User: What is the target, and what is its binding site like?

Reply: It is a DUF3848 domain-containing protein from Oscillospiraceae. The site is a long, mostly helical surface, with hydrophobic and aromatic patches among charged residues.

User: Here is the target: MLVKAEVVKKADELNRIAAKLLPLPEGLTQAEQLLYKSLCIVYREFRAGQIDKKQALDEKKELYRAYINGAYALDLWQTYGEYAKVFQKCQYEIHHDGCEVCKRLNDILCGMGRGKANETH

And here is the starting design, a 77-residue minibinder: SAISALEEYSEGAKEDLEEWLELAEEAYNLLKDFLSDELKEMFENMIENYKEVIAMYESDDDDEYVSKSSLFGDDDN

Modelled complex:
């Protein structure tokens, strides 16, 4: 399971860089890039006087929440491969091709795998 | 905007997890009579992990993470 402290540490790292409005760091995931760009927007609005400190903090809290929850959700997508292996092992040991139960389980496993594979694009 | 894109990305991930949880529970119900105790426990743990993360979306306890940083970096610029 993903360690919460590590997810928060990454968000704090991106926040420190965004606070200085530095260029987008290399090697970020899509979620990390979205968090970084969003934090830059909040910091620019704050420096321009468009929002006060309380508003900026509230917006940053919501960005952190969205990022952290999404990071946990994405980590569970990584475990899909282990889940499919468990299903495939059970099907191989218990059922054969042509069994209606095996066909249904295979359809469920294929649905899960296709969803994850499509997201990598 | 990037802010809206992050929110959509996060909510889309939740919706995908909810779909996966439904599929996983259906598959577990079909398989449970054929699973060893070890595989059954692994399966149940994965399902519980999905439920736990979906429940995090309903939590309001993320204030600690932001407030630990105290102020914005405007003091550190």
């Amino acid at each position: 399971m993903l360690v919460k402290a590590e997810v928060v540490k990454k968000a704090d790292e991106l926040n420190r860089i965004a606070a200085k409005l530095l260029p987008l760091p290399e090697g970020l995931t899509q979620a990390e890039q979205l968090l970084y760009k969003s934090l830059c927007i909040v910091y620019r609005e704050f420096r321009a006087g468009q929002i006060d400190k309380k508003q900026a903090l509230d917006e940053k809290k919501e960005l952190y929440r969205a990022y952290i929850n999404g990071a946990y959700a994405l980590d569970l997508w990584q475990t899909y491969g282990e889940y499919a292996k468990v299903f495939q092992k059970c099907q191989y040991e218990i059922h054969h091709d042509g069994c209606e139960v095996c066909k249904r389980l295979n359809d469920i496993l294929c649905g899960m795998g296709r969803g994850k594979a499509n997201e990598t694009h | 905007s990037a802010i809206s894109a992050l929110e959509e990305y996060s909510e889309g991930a939740k919706e995908d997890l909810e779909e996966w949880l439904e599929l996983a529970e259906e598959a577990y119900n079909l398989l449970k009579d054929f699973l060893s105790d070890e595989l059954k426990e692994m399966f149940e743990n994965m399902i519980e992990n999905y439920k736990e993360v979906i429940a995090m979306y309903e939590s309001d306890d993320d204030d600690e993470y932001v407030s630990k940083s105290s102020l914005f970096g405007d003091d550190d610029n």

How do they fit together?

Reply: All structures and binding effects here come from prediction, not measurement. The binder's first helix runs from the target's Leu34 and Leu63, past Trp77, to Arg104. Its second helix lies along the target's Tyr72, Leu76 and Phe87, and its tail reaches the target's Lys4.

User: What happens with aspartate in place of Asn49, in the binder's second helix?

Reply: Predicted affinity increases. Asn49 only grazes the target's Met1 and Leu76, whereas aspartate rests against the target's Tyr80 and hydrogen-bonds to it. A carboxylate is a good acceptor for a tyrosine hydroxyl, which may explain the gain. Asp49 enters the working design, the best so far and the basis for the next step.

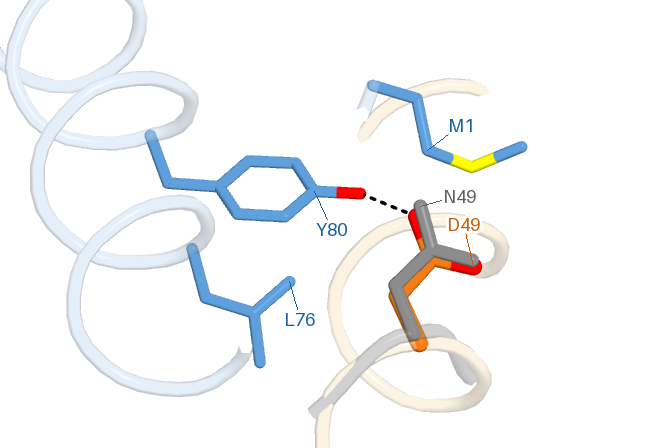
Aspartate (orange) in place of Asn49 (gray), with the target's Met1, Leu76 and Tyr80 in blue. Each close-up shows one of several predicted models, with close polar atoms joined by dashes; the description keeps to bonds found in a majority of the models.

User: How about serine in place of Leu6 and phenylalanine in place of Glu26, both in the first helix?

Reply: That design is far less likely to bind, by the model, and is dropped. Leu6 sits among the target's Leu34, Leu35, Leu63, Ala66 and Tyr67, while Glu26 forms a salt bridge with the target's Arg104. The variant cannot be placed reliably, so its contacts are unknown. Small, polar serine probably suits that hydrophobic pocket poorly, but either mutation could be responsible.

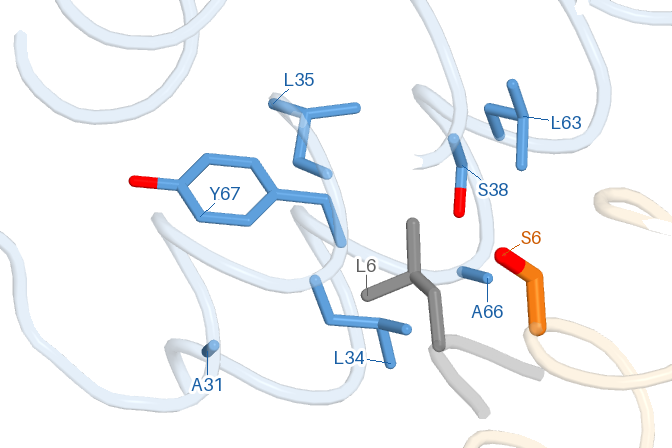
Serine in place of Leu6, with the target's Leu34, Leu35, Leu63, Ala66 and Tyr67.

User: And arginine in place of Leu39, in the second helix?

Reply: Predicted affinity is about the same, so Leu39 stays. Leucine touches the target's Phe87; arginine instead lies against Cys90 and forms a salt bridge with Glu93. The new charge pair may simply offset the lost hydrophobic contact.

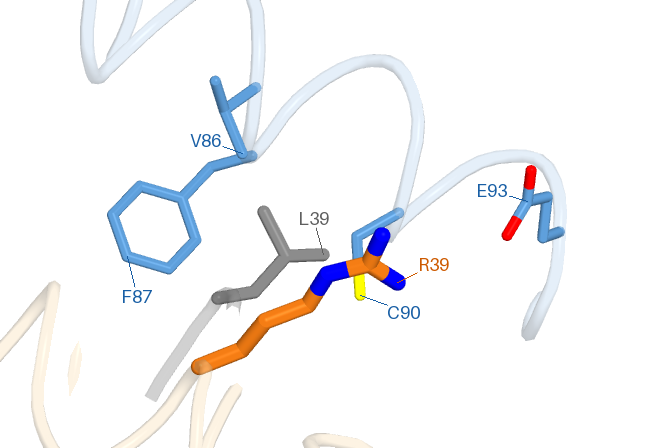
Arginine in place of Leu39, with the target's Phe87, Cys90 and Glu93.

User: What does lysine in place of Tyr9 do in the first helix?

Reply: The binder is predicted to bind much more weakly, and Tyr9 is retained. Its ring lies against the target's Ala31 and Gly70, while the lysine variant has no dependable bound structure. Such small residues leave room for a broad ring, which a flexible, charged chain probably cannot replace.

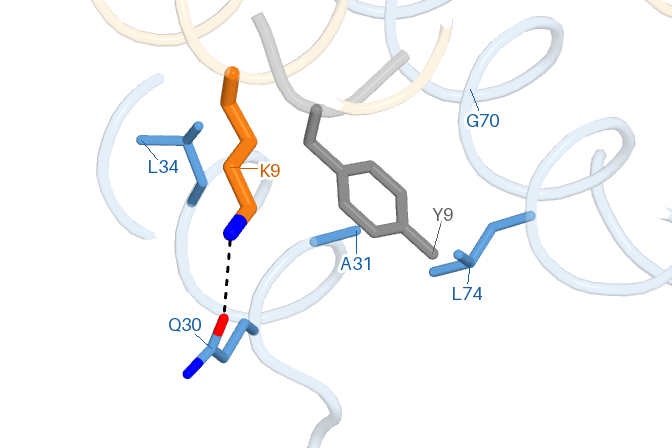
Lysine in place of Tyr9, with the target's Ala31, Leu34 and Gly70.

User: What about aspartate in place of Glu26?

Reply: This makes little difference to predicted affinity, and Glu26 remains. The shorter side chain keeps the charge but loses the salt bridge to the target's Arg104, finding no other lasting partner. That suggests the bridge contributes little.

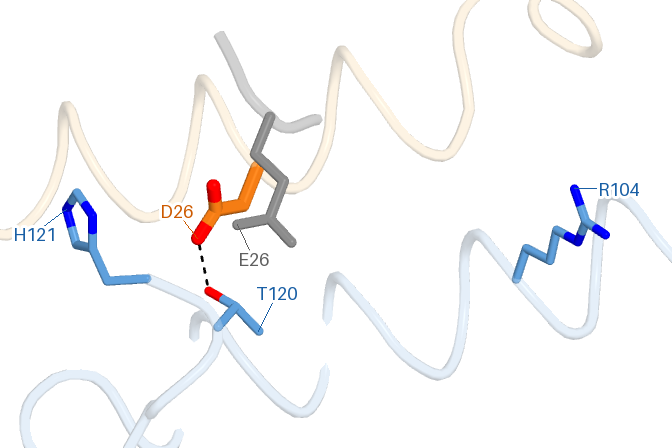
Aspartate in place of Glu26, with the target's Arg104, Thr120 and His121.

User: And tryptophan in place of Phe34, at the end of the first helix?

Reply: By the model, it is about as likely to bind, so Phe34 stays. Both rings touch the target's Ile94 and His95, and the larger one reaches nothing new.

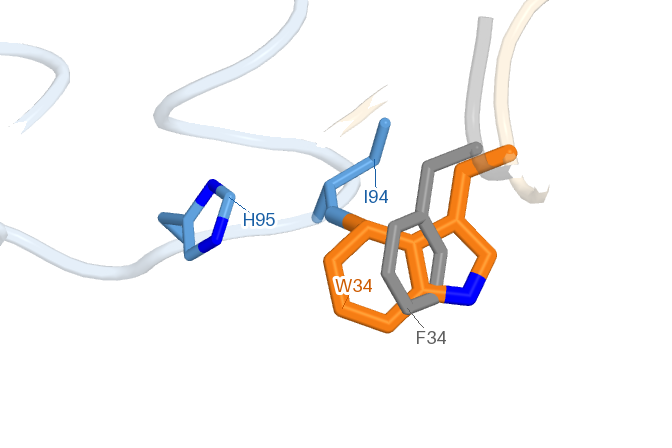
Tryptophan in place of Phe34, with the target's Ile94 and His95.

User: How does phenylalanine in place of Val53 fare, in the second helix?

Reply: Predicted affinity decreases sharply, and the working design keeps valine. Val53 fits against the target's Tyr72 and Leu76. Phenylalanine is also hydrophobic, so its bulk is the likely problem, although there is no reliable model of the new complex to confirm crowding.

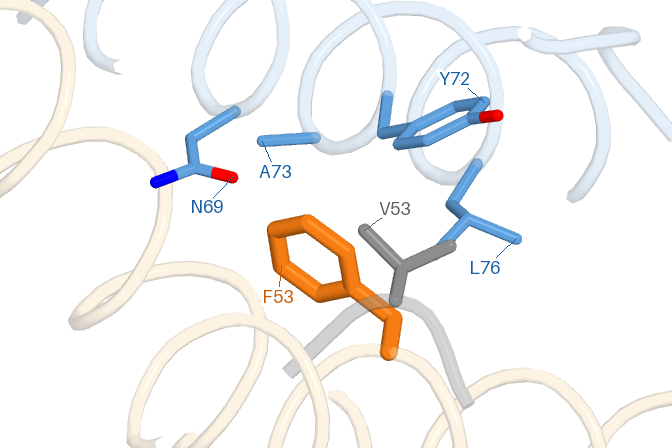
Phenylalanine in place of Val53, with the target's Tyr72, Ala73 and Leu76.

User: What about methionine in place of Ile3, near the binder's N-terminus?

Reply: Predicted binding hardly changes, and Ile3 is kept. Isoleucine touches the target's Ser38, Ile41 and Leu63, and its backbone hydrogen-bonds to Ser38. Methionine holds none of these contacts, so they appear dispensable.

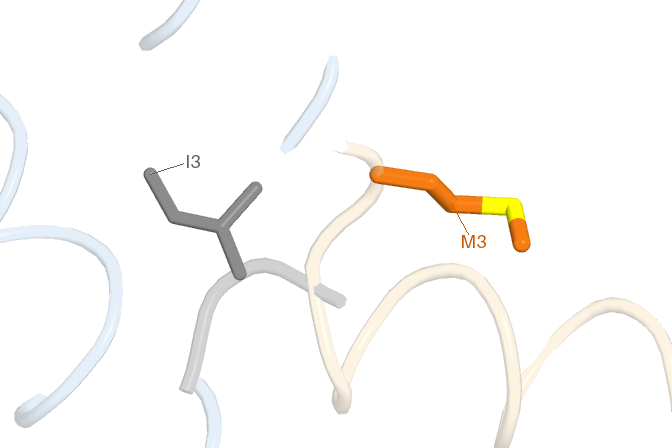
Methionine in place of Ile3, with the old binder overlaid on the new pose.

User: And leucine in place of Ala13, in the first helix?

Reply: This design is predicted to bind more tightly. Alanine scarcely reaches the target's Ala73, but leucine meets Gly70, Ala73 and Leu74, apparently filling an unused hydrophobic space. Nearby, the binder's Tyr9 gains contact with the target's Gln30 and Leu34, while Ile3 lets go of the target's Ser38. The binder's Glu7 also comes close to the target's Glu62. Leu13 joins the working design.

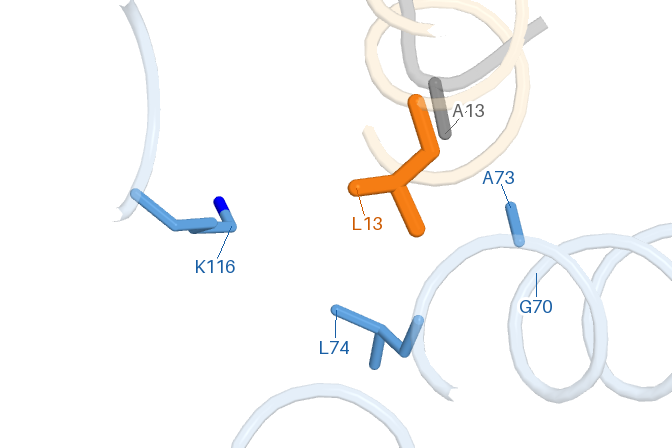
Leucine in place of Ala13, with the target's Gly70, Ala73 and Leu74.

User: What follows from leucine in place of Glu7 together with leucine in place of Tyr50?

Reply: The binder is more likely to bind, by the model, and both mutations carry forward. In the first helix, Leu7 rests against the target's Glu62, plausibly relieving repulsion between negative charges. In the second, Leu50 keeps tyrosine's contact with the target's Leu76 but loses Tyr80, and the binder's Trp20 now reaches both. The hydrogen bond from the binder's Tyr57 moves along the target's backbone from Asn69 to Gly70. Neither mutation can be credited alone.

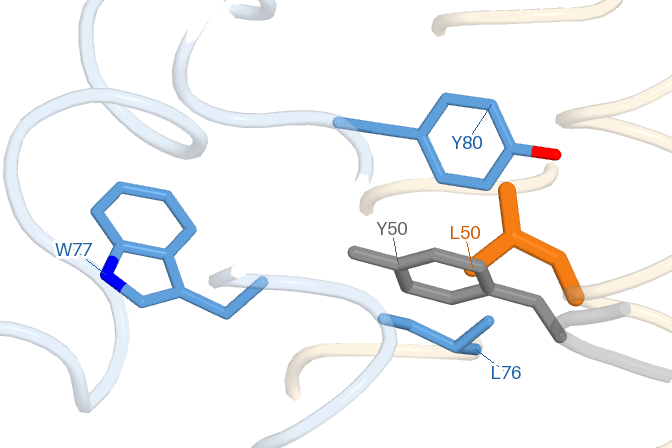
Leucine in place of Tyr50, with the target's Leu76, Trp77 and Tyr80.

User: How about phenylalanine in place of Tyr9?

Reply: Predicted affinity holds about level, so tyrosine stays. Either ring lies against the target's Gln30, Ala31 and Leu34. Taken with the lysine step, this suggests that the ring matters and the hydroxyl is optional.

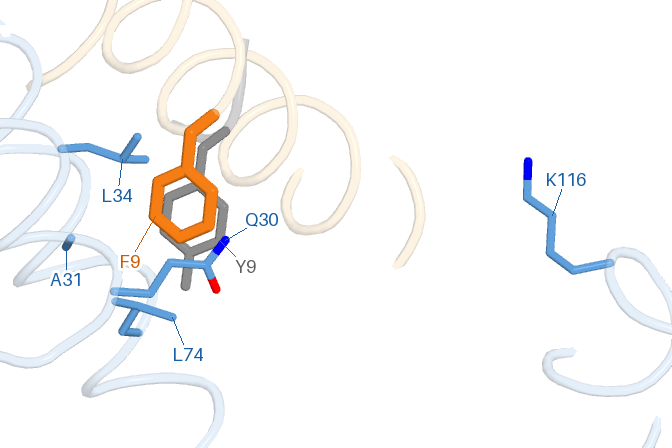
Phenylalanine in place of Tyr9, with the target's Gln30, Ala31 and Leu34.

User: And phenylalanine in place of Met46, in the second helix?

Reply: It is predicted to bind more weakly, and Met46 remains. Methionine lies against the target's Tyr80, and its backbone hydrogen-bonds to that residue. Phenylalanine touches Tyr80 and also the target's Met112, but the hydrogen bond disappears, as do some first-helix contacts. A rigid ring may settle here less easily than a flexible chain.

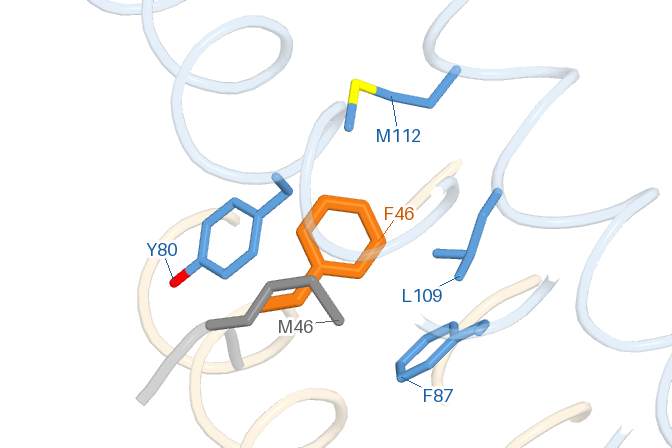
Phenylalanine in place of Met46, with the target's Tyr80 and Met112.

User: What about phenylalanine in place of Leu6, with alanine in place of Leu13?

Reply: There is a large decrease in predicted affinity, so neither is kept. Phe6 retains leucine's partners and adds the target's Tyr67, but Ala13 loses hold of Gly70, Ala73 and Leu74, and the binder shifts. Undoing the earlier gain at position 13 probably accounts for some of the loss; the larger ring's share is unclear.

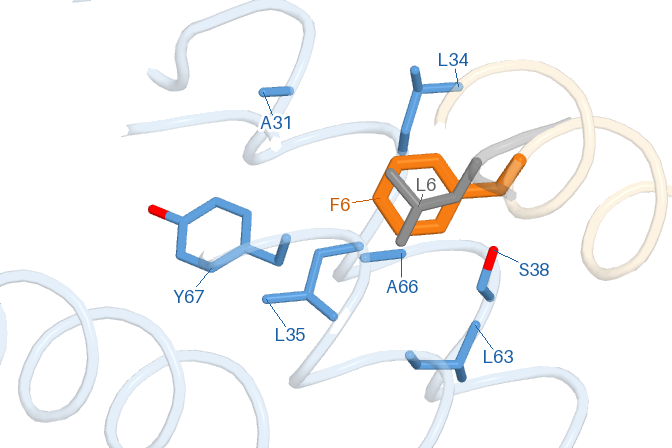
Phenylalanine in place of Leu6, with the target's Leu34, Leu35, Leu63, Ala66 and Tyr67.

User: What does aspartate in place of Leu23 do, in the first helix?

Reply: The design is predicted to bind about as tightly, and Leu23 stays. Leucine touches the target's Val101, Arg104 and Leu105, whereas aspartate only brushes Ile108. The contacts do not explain why losing that packing costs so little.

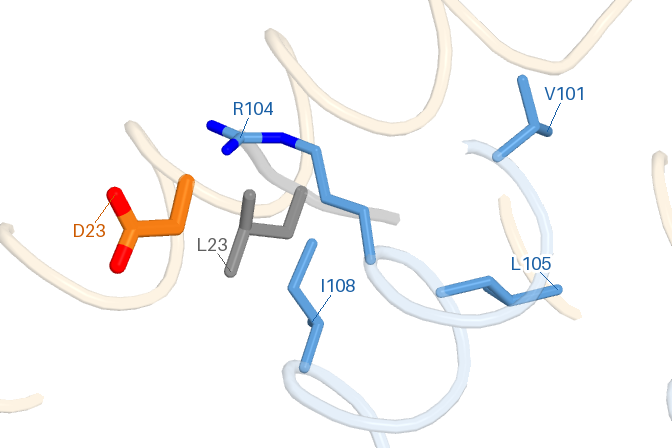
Aspartate in place of Leu23, with the target's Val101, Arg104, Leu105 and Ile108.

User: And valine in place of Leu6, plus glutamine in place of Tyr65?

Reply: By the model, this variant is less likely to bind, and it is set aside. Valine still reaches the target's Leu34 and Leu63 but no longer Leu35 or Ala66. In the loop after the second helix, glutamine nearly loses tyrosine's contact with the target's Lys4. Thinner packing at either place could explain the decline.

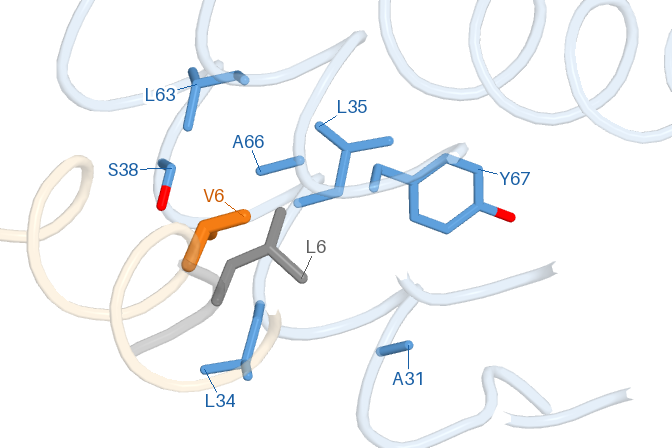
Valine in place of Leu6, with the target's Leu34, Leu35, Leu63 and Ala66.

User: How about phenylalanine in place of Glu26, with glutamine in place of Tyr57?

Reply: Predicted affinity decreases greatly, leaving the working design unchanged. Glu26 now touches the target's Val101, while phenylalanine finds no stable partner. In the second helix, Gln57 preserves the contacts with the target's Arg65 and Asn69 but loses tyrosine's hydrogen bond to the Gly70 backbone, and the binder moves. That bond may help position it. However, Phe26 also appears in the earlier steep loss and is never tried alone, so it could contribute too.

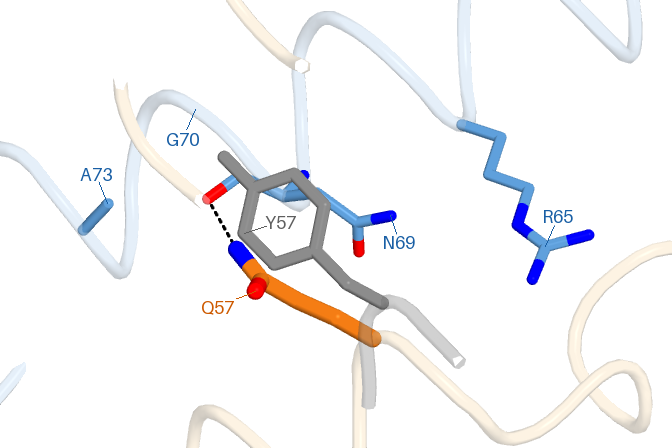
Glutamine in place of Tyr57, with the target's Arg65, Asn69 and Gly70.

User: And glutamine in place of Ser10, with leucine in place of Asp16, both in the first helix?

Reply: The binder is predicted to bind more weakly, so neither carries forward. Glutamine still touches the target's Ala66 but lacks serine's hydrogen bond to its backbone. Leu16 gains contact with the target's Trp77, where aspartate has no steady partner. The lost bond may outweigh the added packing, though this step cannot separate the mutations.

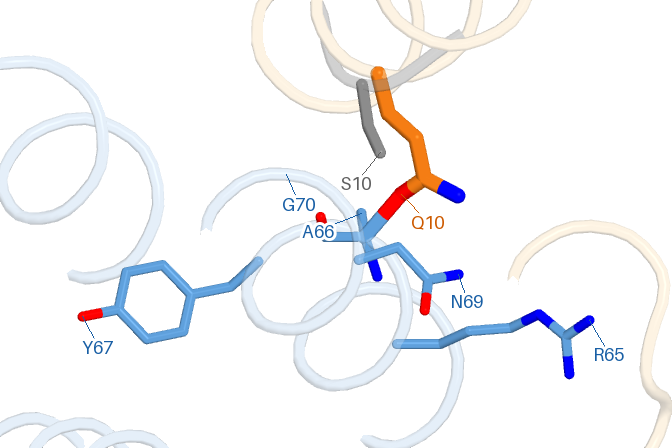
Glutamine in place of Ser10, with the target's Ala66, Asn69 and Gly70.

User: Which design comes out best overall?

Reply: The working design with leucine in place of Glu7, Ala13 and Tyr50, and aspartate in place of Asn49. By the model, it is far more likely to bind than the starting design.

Its sequence is: SAISALLEYSEGLKEDLEEWLELAEEAYNLLKDFLSDELKEMFENMIEDLKEVIAMYESDDDDEYVSKSSLFGDDDN

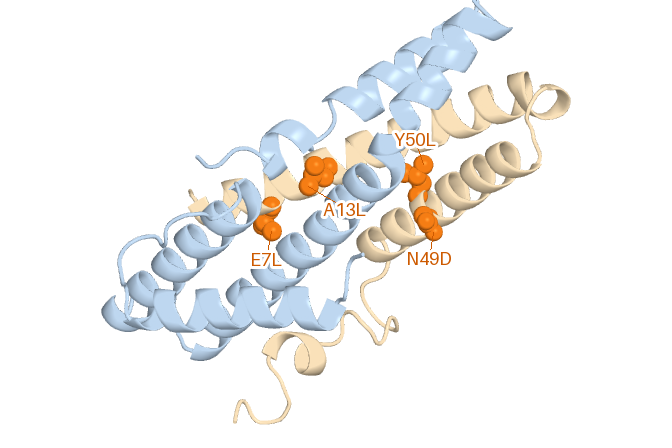
The whole final complex, with the target in pale blue, the binder in pale orange and the mutated side chains as orange spheres.

User: What does this target want from a binder?

Reply: The predictions favor well-fitted hydrophobic side chains along the first helix: leucine at 6 in the pocket around the target's Leu35 and Leu63, an aromatic ring at 9, and leucine at 13 against the target's Gly70, Ala73 and Leu74. The binder's Trp20 also packs extensively, though no step tests it.

On the second helix, they favor aspartate at 49 and methionine at 46 beside the target's Tyr80, and compact valine at 53. Leucines at 7 and 50 are favored as a pair. The binder's Ser10 and Tyr57, which hydrogen-bond to the target's backbone, look worth preserving, although their evidence, like that for Leu6, comes only from paired mutations.

The predictions argue against lysine at 9 and phenylalanine at 46 or 53, and less certainly against resizing Leu6, phenylalanine at 26, or a negative charge facing the target's Glu62. The single mutations at 3, 23, 26, 34 and 39 change little, and neither adding nor removing a salt bridge there noticeably moves predicted affinity.